# Mutating a nanobody against L-rhamnose mutarotase

Target, L-rhamnose mutarotase from Pseudomonadota: MTHRHCFALDLIDQSQAVEAYEAWHRPGKTPAEVITFFRNQGVEDLQIFRAGNRLFMILDLCDEVSAEDFANAGNGAGVMKAWEDKMSAYQQPIVFGSVASQTPSQSWVVMSELFNFKGHL

Starting nanobody, numbered sequentially: EVQLVESGGGLVQPGGSLRLSCVGSGRISYEYELGWYRQAPGQEPEFLARIGFLGGTYYADSVKGRFTISRDLAKSTVYLQMDYLKPEDTAVYYCNAVNYQRGEEAWGQGTQVTVSS

The two are predicted to dock like this:
């Protein structure tokens, strides 16, 4: 079984940034150590979708791994730091009104589930 | 609502090291983005470091290579390891947590770091 988590982020709205970001995510272009890190941390699947400069990530974790466990494994060091640092060159924050102006970095935003069909009888 | 308390500030000599901690009294879940700022007297607040969901870290150029942000979500704690400290690092250091979904932002009360002989 898996637990699904969703995230949003924007790319810098320029064709060069979009094209470079997509190139890094093509099969064989994402560093093998990043893929291995995800497998070792209980990632069962990770997909990123794009509409214009808006990104949507779906993260499926195995039942034994909480989102907190996965986030803790990324404690600002190692493979994930290196990968996120590289990707930050193409990314920009999503604007959320008053609080967004105080966050100078490009970071994946956790999305809240609004509707779950299976939760209805 | 989360409340944040910094600790670990103090007096240190140039070239020394210090580790700041910031403990949340509420839920500092992975839904919060966590960061560090500082403010010297008469200066504007300065962003220092931030840690994102996937563990990516973001640093101001002034501290890149010298400061390291990390977190332990099980302890509701974010850390700032400061190495090779210089007199210009003297300031009040604040931790910050933002939950974009709830429109929540929290700041600690600050901890003083003084770098001098």
């Amino acid at each position: 079984m898996t637990h699904r988590h969703c995230f949003a982020l924007d790319l810098i709205d320029q064709s060069q940034a979009v094209e470079a970001y997509e190139a890094w995510h093509r099969p064989g272009k994402t560093p093998a150590e990043v893929i291995t890190f995800f497998r070792n941390q209980g990632v069962e699947d990770l997909q990123i979708f794009r509409a214009g400069n808006r990104l949507f990530m779906i993260l499926d974790l195995c039942d034994e791994v909480s989102a907190e466990d996965f986030a803790n494994a990324g404690n600002g060091a190692g493979v994930m730091k290196a990968w996120e640092d590289k990707m930050s060159a193409y990314q920009q924050p999503i604007v959320f009104g008053s609080v967004a102006s105080q966050t100078p970095s490009q970071s994946w935003v956790v999305m809240s589930e609004l509707f779950n069909f299976k939760g209805h009888l | 609502e989360v409340q944040l308390v910094e600790s670990g500030g103090g007096l240190v000599q140039p070239g020394g090291s210090l580790r700041l901690s910031c403990v949340g009294s509420g839920r500092i879940s992975y839904e919060y983005e966590l960061g560090w700022y500082r403010q010297a007297p008469g200066q504007e607040p300065e962003f220092l470091a931030r840690i994102g969901f996937l563990g990516g870290t973001y640093y101001a150029d002034s501290v890149k290579g010298r400061f390291t942000i990390s977190r332990d979500l099980a302890k509701s704690t974010v850390y700032l390891q400061m190495d090779y400290l210089k007199p210009e690092d003297t300031a009040v250091y604040y931790c910050n947590a933002v939950n974009y979904q709830r429109g929540e932002e929290a700041w600690g009360q600050g901890t003083q770091v003084t770098v001098s002989s």

All structures and outcomes are computer predictions, with nothing measured in the lab.

## 1. F53V/G55F/Y100K

In CDR2, F53 contacts target F7, F70 and A71, while G55 only grazes the surface. CDR3's Y100 meets target F96, V99 and T103. What do these mutations do?

Prediction: Computed binding goes up, making this the working design. V53 hydrogen-bonds through its backbone to target S107, and K100 meets F96 and V109. F55 settles against target F37, F70, A71, M80 and E84, plausibly filling a largely hydrophobic patch that glycine cannot.

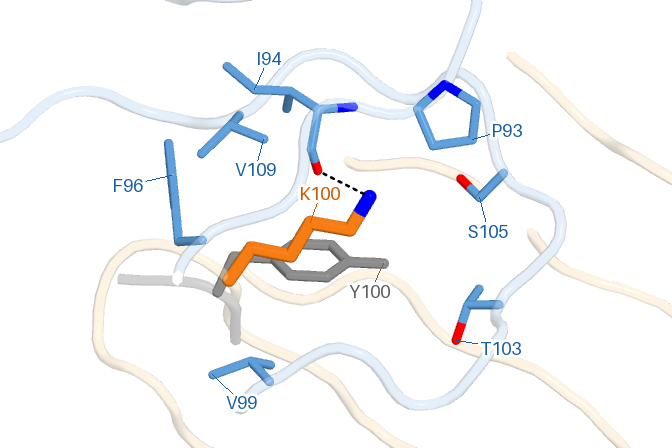
Y100K near target F96 and V109, with the old side chain gray, the new orange and target residues blue. Here and below, any dashes link polar atoms that lie close in one sampled model; the description keeps to bonds found in a majority of the models.

## 2. V53F/F55G/G103E

V53 touches target F7 and W108, F55 covers the helical patch, and CDR3's G103 has no stable partner. How does this variant compare?

Prediction: It ranks worse and is dropped. E103 hydrogen-bonds to target S98 and F53 reaches F70, but these apparently cannot replace F55's packing.

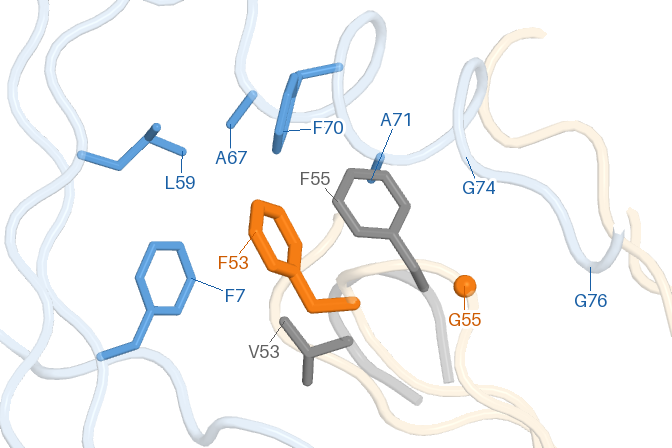
V53F and F55G near target F7, F70 and A71.

## 3. S29K/F55L

CDR1's S29 brushes target E68, and F55 lies against F70 and M80. What happens with lysine and leucine?

Prediction: Computed binding is essentially unchanged, so the working design stays. K29 still only brushes target E68, and L55 touches just G74 and E84. New contacts from binder I51, T57 and R71 may compensate.

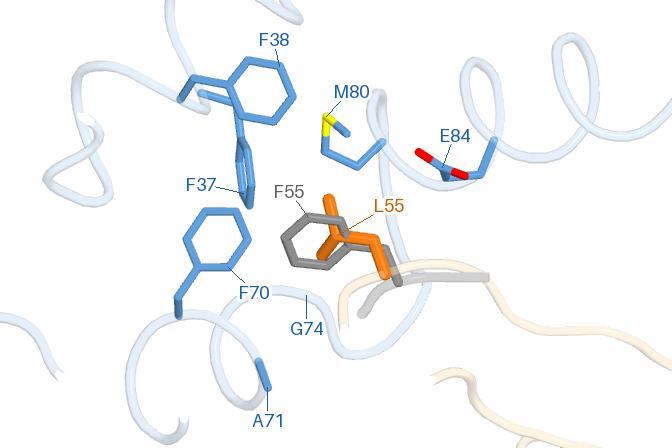
F55L near target F70, G74 and E84.

## 4. Y30N/G52H/F55V

CDR1's Y30 spans target F7, A67, E68 and V110, G52 skims S107, and F55 covers the helical patch. What follows from replacing them?

Prediction: Predicted binding is far weaker, and the variant is discarded. No reliable pose emerges, but removing two well-packed rings is a plausible cause.

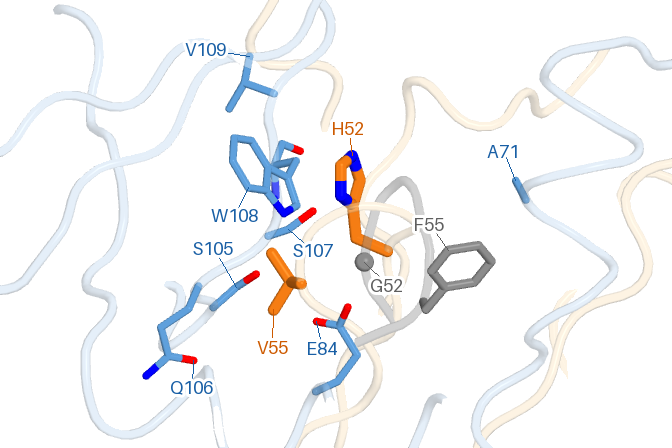
F55V and G52H laid onto the earlier pose, near target E84 and S107.

## 5. R27Q/I28D/E33S

In CDR1, R27 grazes target E68, I28 has no lasting contact, and E33 hydrogen-bonds to S105 and touches S107. How does the complex respond?

Prediction: The mutations are predicted to destabilize it greatly and are rejected. With no dependable pose, the cause is uncertain, though serine may be too short to reach target S105.

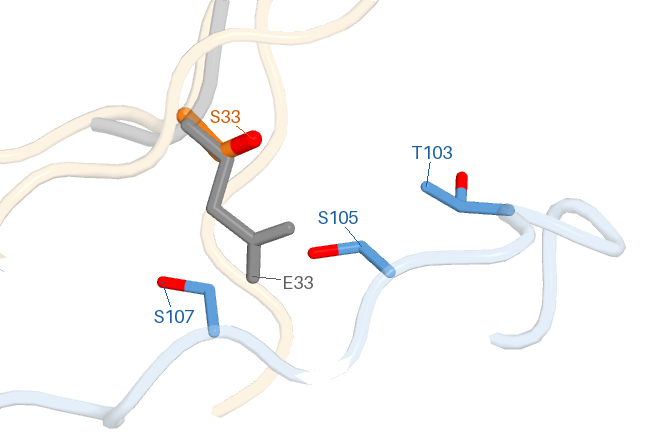
E33S laid onto the earlier pose, near target S105 and S107.

## 6. I51F/V53F/G103I

I51 brushes target N75, V53 meets F7, W108 and S107, and G103 lacks a partner. What does added bulk do?

Prediction: The variant ranks much worse and is dropped. F53 adds target V110, but F51 and I103 gain nothing. Binder L54 loses target W108 and E31 loses V110, suggesting that the bulk displaces neighbors.

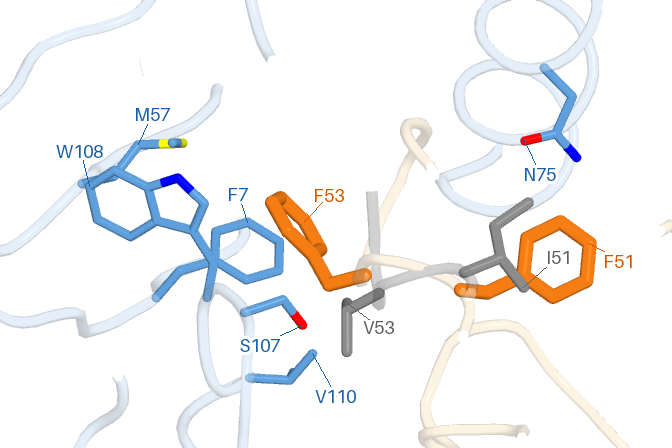
V53F and I51F near target N75, W108 and V110.

## 7. E31A/V98I/G103L

CDR1's E31 rests on target V110. In CDR3, V98 grazes target V99 and G103 remains free. What is the effect?

Prediction: Predicted binding is stronger, and this becomes the working design. A31 keeps target V110, I98 reaches T103, and L103 meets F96. Removing a charge beside valine and covering an aromatic ring could both help, though neither is tested alone.

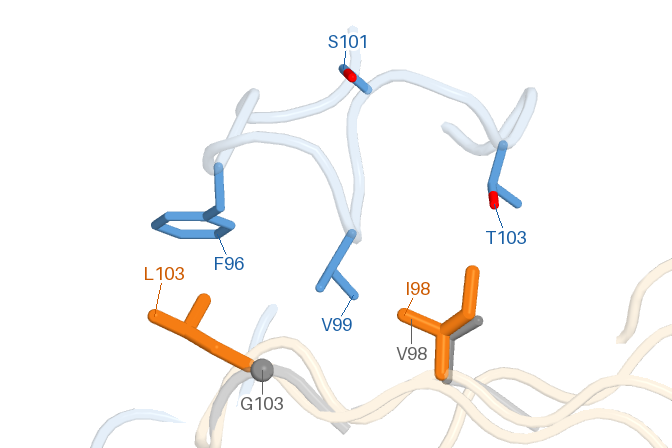
V98I and G103L near target F96 and T103.

## 8. A31E/V53F/K100R

A31 touches target V110, V53's backbone bonds to S107, and K100 lies against F96 and V109. How do larger residues fare?

Prediction: Computed binding goes down sharply, so they are not kept. F53 reaches target F7, A67 and A71, while R100 trades V109 for T103's backbone. Binder Y30 loses target A71 and L103 loses F96, again suggesting displacement.

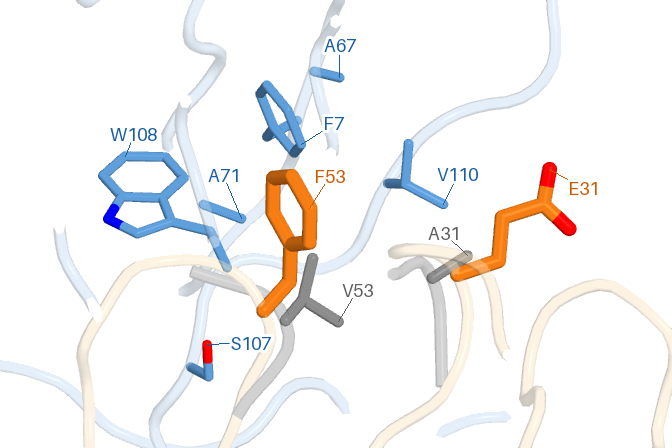
V53F and A31E near target F7, A71 and V110.

## 9. R50Y/I98E/Q101A

CDR2's R50 touches target T103 and S105, and I98 also meets T103. CDR3's Q101 contacts target V110 and M111 and hydrogen-bonds to S112. What changes?

Prediction: The set is predicted to impair binding and is dropped. Y50 bonds to target Q106's backbone, but E98 hardly reaches T103 and A101 retains only V110. The CDR3 losses probably outweigh the gain.

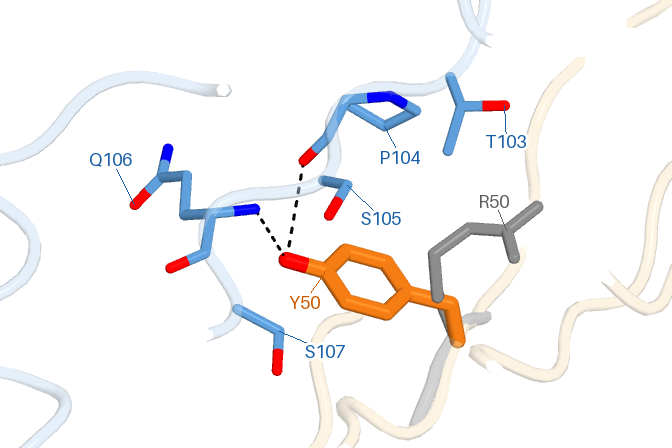
R50Y near target P104, S105 and Q106.

## 10. Y30V/V53L

Y30 spans target F7, A67, E68, A71 and V110, and V53 bonds to S107. Where does this pair rank?

Prediction: It ranks far worse and is discarded. V30 keeps only target A67 and E68, while L53 touches W108 but loses the S107 bond. Valine seems too small to bridge helix, strand and loop as tyrosine does.

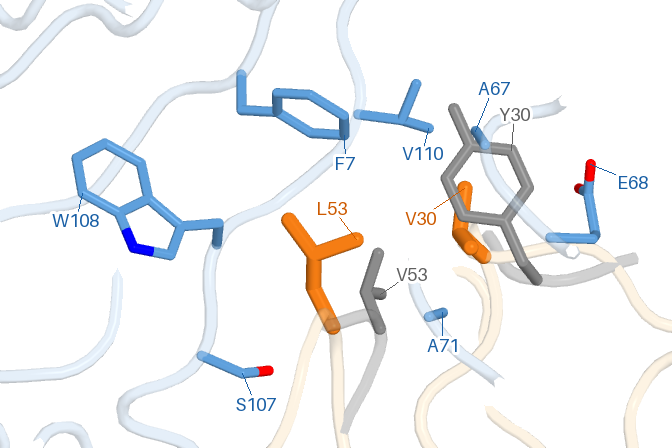
Y30V and V53L near target A67, E68 and W108.

## 11. E33D/V53P/E104L

E33 hydrogen-bonds to target S105, V53's backbone bonds to S107, and CDR3's E104 skims V99. What do the replacements do?

Prediction: Predicted binding is weaker, so the working design stands. D33 bonds to both target serines, and L104 finds no partner. P53 touches target V110 but loses the S107 bond, possibly because proline has no backbone NH.

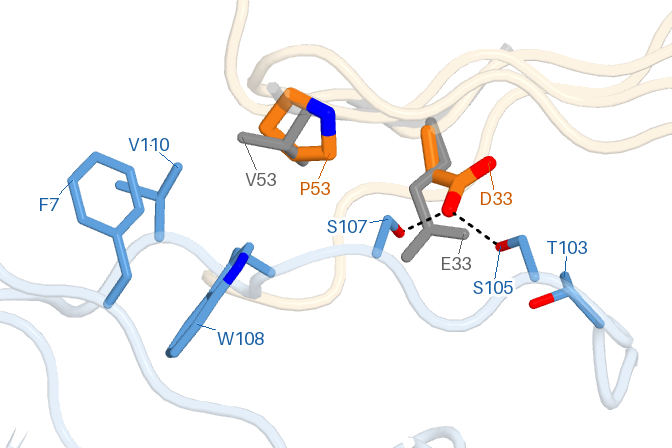
V53P and E33D near target S105, S107 and V110.

## 12. G52H/T57G/L103I

In CDR2, G52 grazes target S107 and T57 grazes K81, while L103 rests on F96. How does binding respond?

Prediction: Computed binding goes down, and the variant is dropped. H52 presses on target S107, G57 stays peripheral, and I103 exchanges F96 for V99. Crowding at 52 or losing the aromatic partner may be responsible.

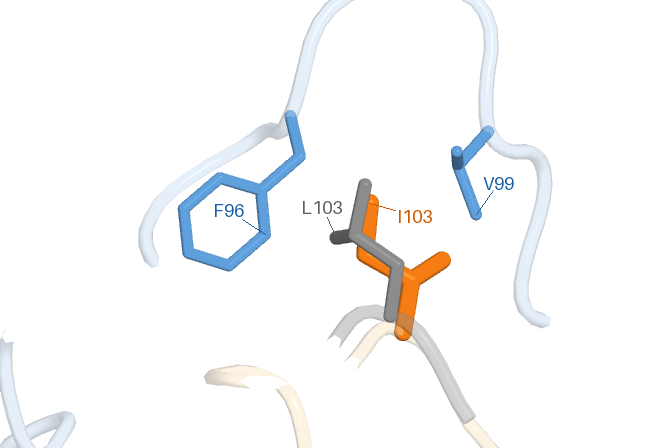
L103I near target F96 and V99.

## 13. R50E/I51Y

R50 touches target T103 and S105, and I51 has no stable contact. What do a charge reversal and a new ring do?

Prediction: They are predicted to improve binding and enter the working design. E50 hydrogen-bonds to target S105, and Y51 lies against N75. The backbones of binder G52 and F55 also bond to target N75, suggesting a better-seated CDR2.

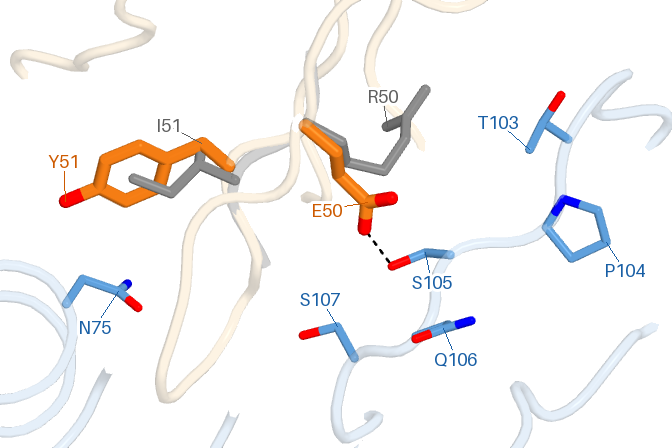
R50E and I51Y near target N75 and S105.

## 14. L54Q/F55Y/L103F

CDR2's L54 nestles among target F7, M57, F70, A71 and W108. F55 meets target F38, F70, M80, E84 and W108, and L103 touches F96 and V99. What is the outcome?

Prediction: The variant is predicted to destabilize the complex severely and is rejected. It has no trustworthy pose, but polar groups at 54 and 55 probably suit their hydrophobic surroundings poorly.

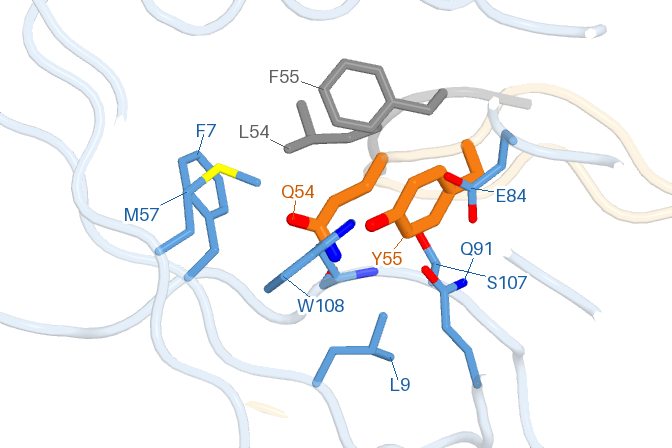
F55Y and L54Q laid onto the earlier pose, near target F7, M57 and W108.

## 15. R27Y/G52S

R27 now forms a salt bridge with target E68, and G52's backbone bonds to N75. How do tyrosine and serine compare?

Prediction: They rank worse and are not kept. Y27 offers target E68 only a neutral hydrogen bond, and S52 touches S107 but loses N75. Either change could account for the decline.

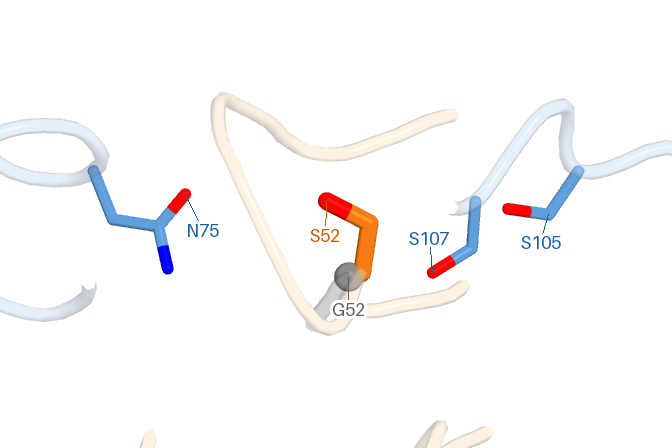
G52S near target N75 and S107.

## 16. E50R/V53F/K100Q

E50 bonds to target S105 and V53 to S107. K100 bonds to target I94's backbone and touches F96 and V109. What happens here?

Prediction: Predicted binding is much weaker, and the variant is dropped. R50 and Q100 lose those hydrogen bonds, and F53 swaps its own for contacts with target F7, A67 and V110. Binder Y30 loses target F7 and A71, so the two rings may compete for space.

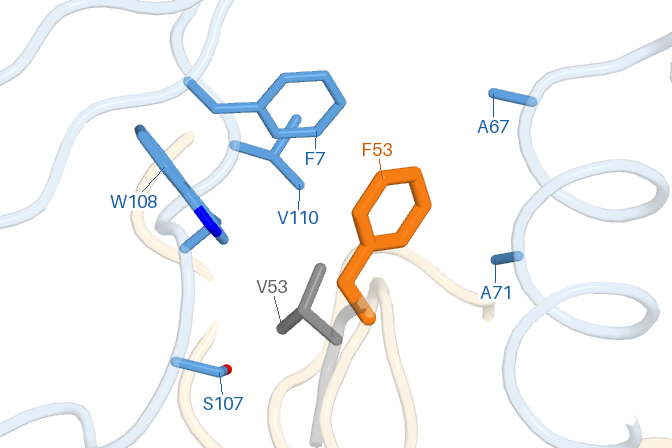
V53F near target F7, A67 and V110.

## 17. F55Y/Y58T/I98S

F55 occupies the hydrophobic patch, CDR2's Y58 brushes target E84 and Q106, and I98 skims V99 and S101. What do these mutations bring?

Prediction: Computed binding goes down steeply, leaving the working design in place. Y55 loses target F38 and W108, while T58 and S98 make no stable contact. The added hydroxyl may fit the patch poorly, though it is not tested alone.

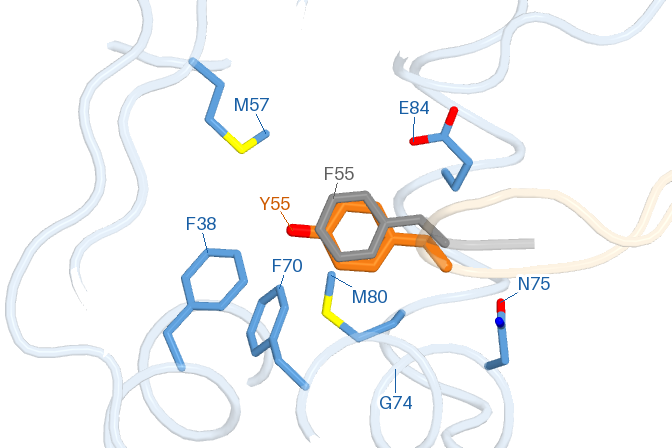
F55Y near target F38, F70 and M80.

## What the predictions favor

Variant 13 is the best overall, ranking far better than the start, with a moderately confident predicted interface.

Final nanobody: EVQLVESGGGLVQPGGSLRLSCVGSGRISYAYELGWYRQAPGQEPEFLAEYGVLFGTYYADSVKGRFTISRDLAKSTVYLQMDYLKPEDTAVYYCNAINKQRLEEAWGQGTQVTVSS

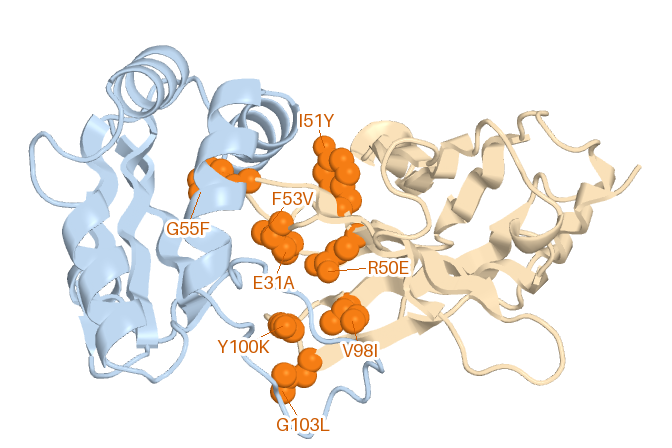
The final complex, with the target pale blue, the binder pale orange and side chains that differ from the start as orange spheres.

Because mutations come in groups, each preference is an inference. The predictions favor a hydrophobic center: binder L54 and F55 against target F7, F70, M80 and W108, with Y30's ring bridging A67, A71 and V110. Leucine at 55 appears tolerable. In CDR3, they favor L103 on target F96 and V99, and K100 along F96 and V109.

Polar contacts surround this center: binder R27 with target E68, E50 with S105, Q101 with S112, and the CDR2 backbone with N75 and S107. Y51 against target N75, glycine at 52 and a compact valine at 53 seem to suit this arrangement.

The predictions argue against bulk or proline at 53, any added side chain at 52, a small residue at 30, and polar groups at 54 or 55.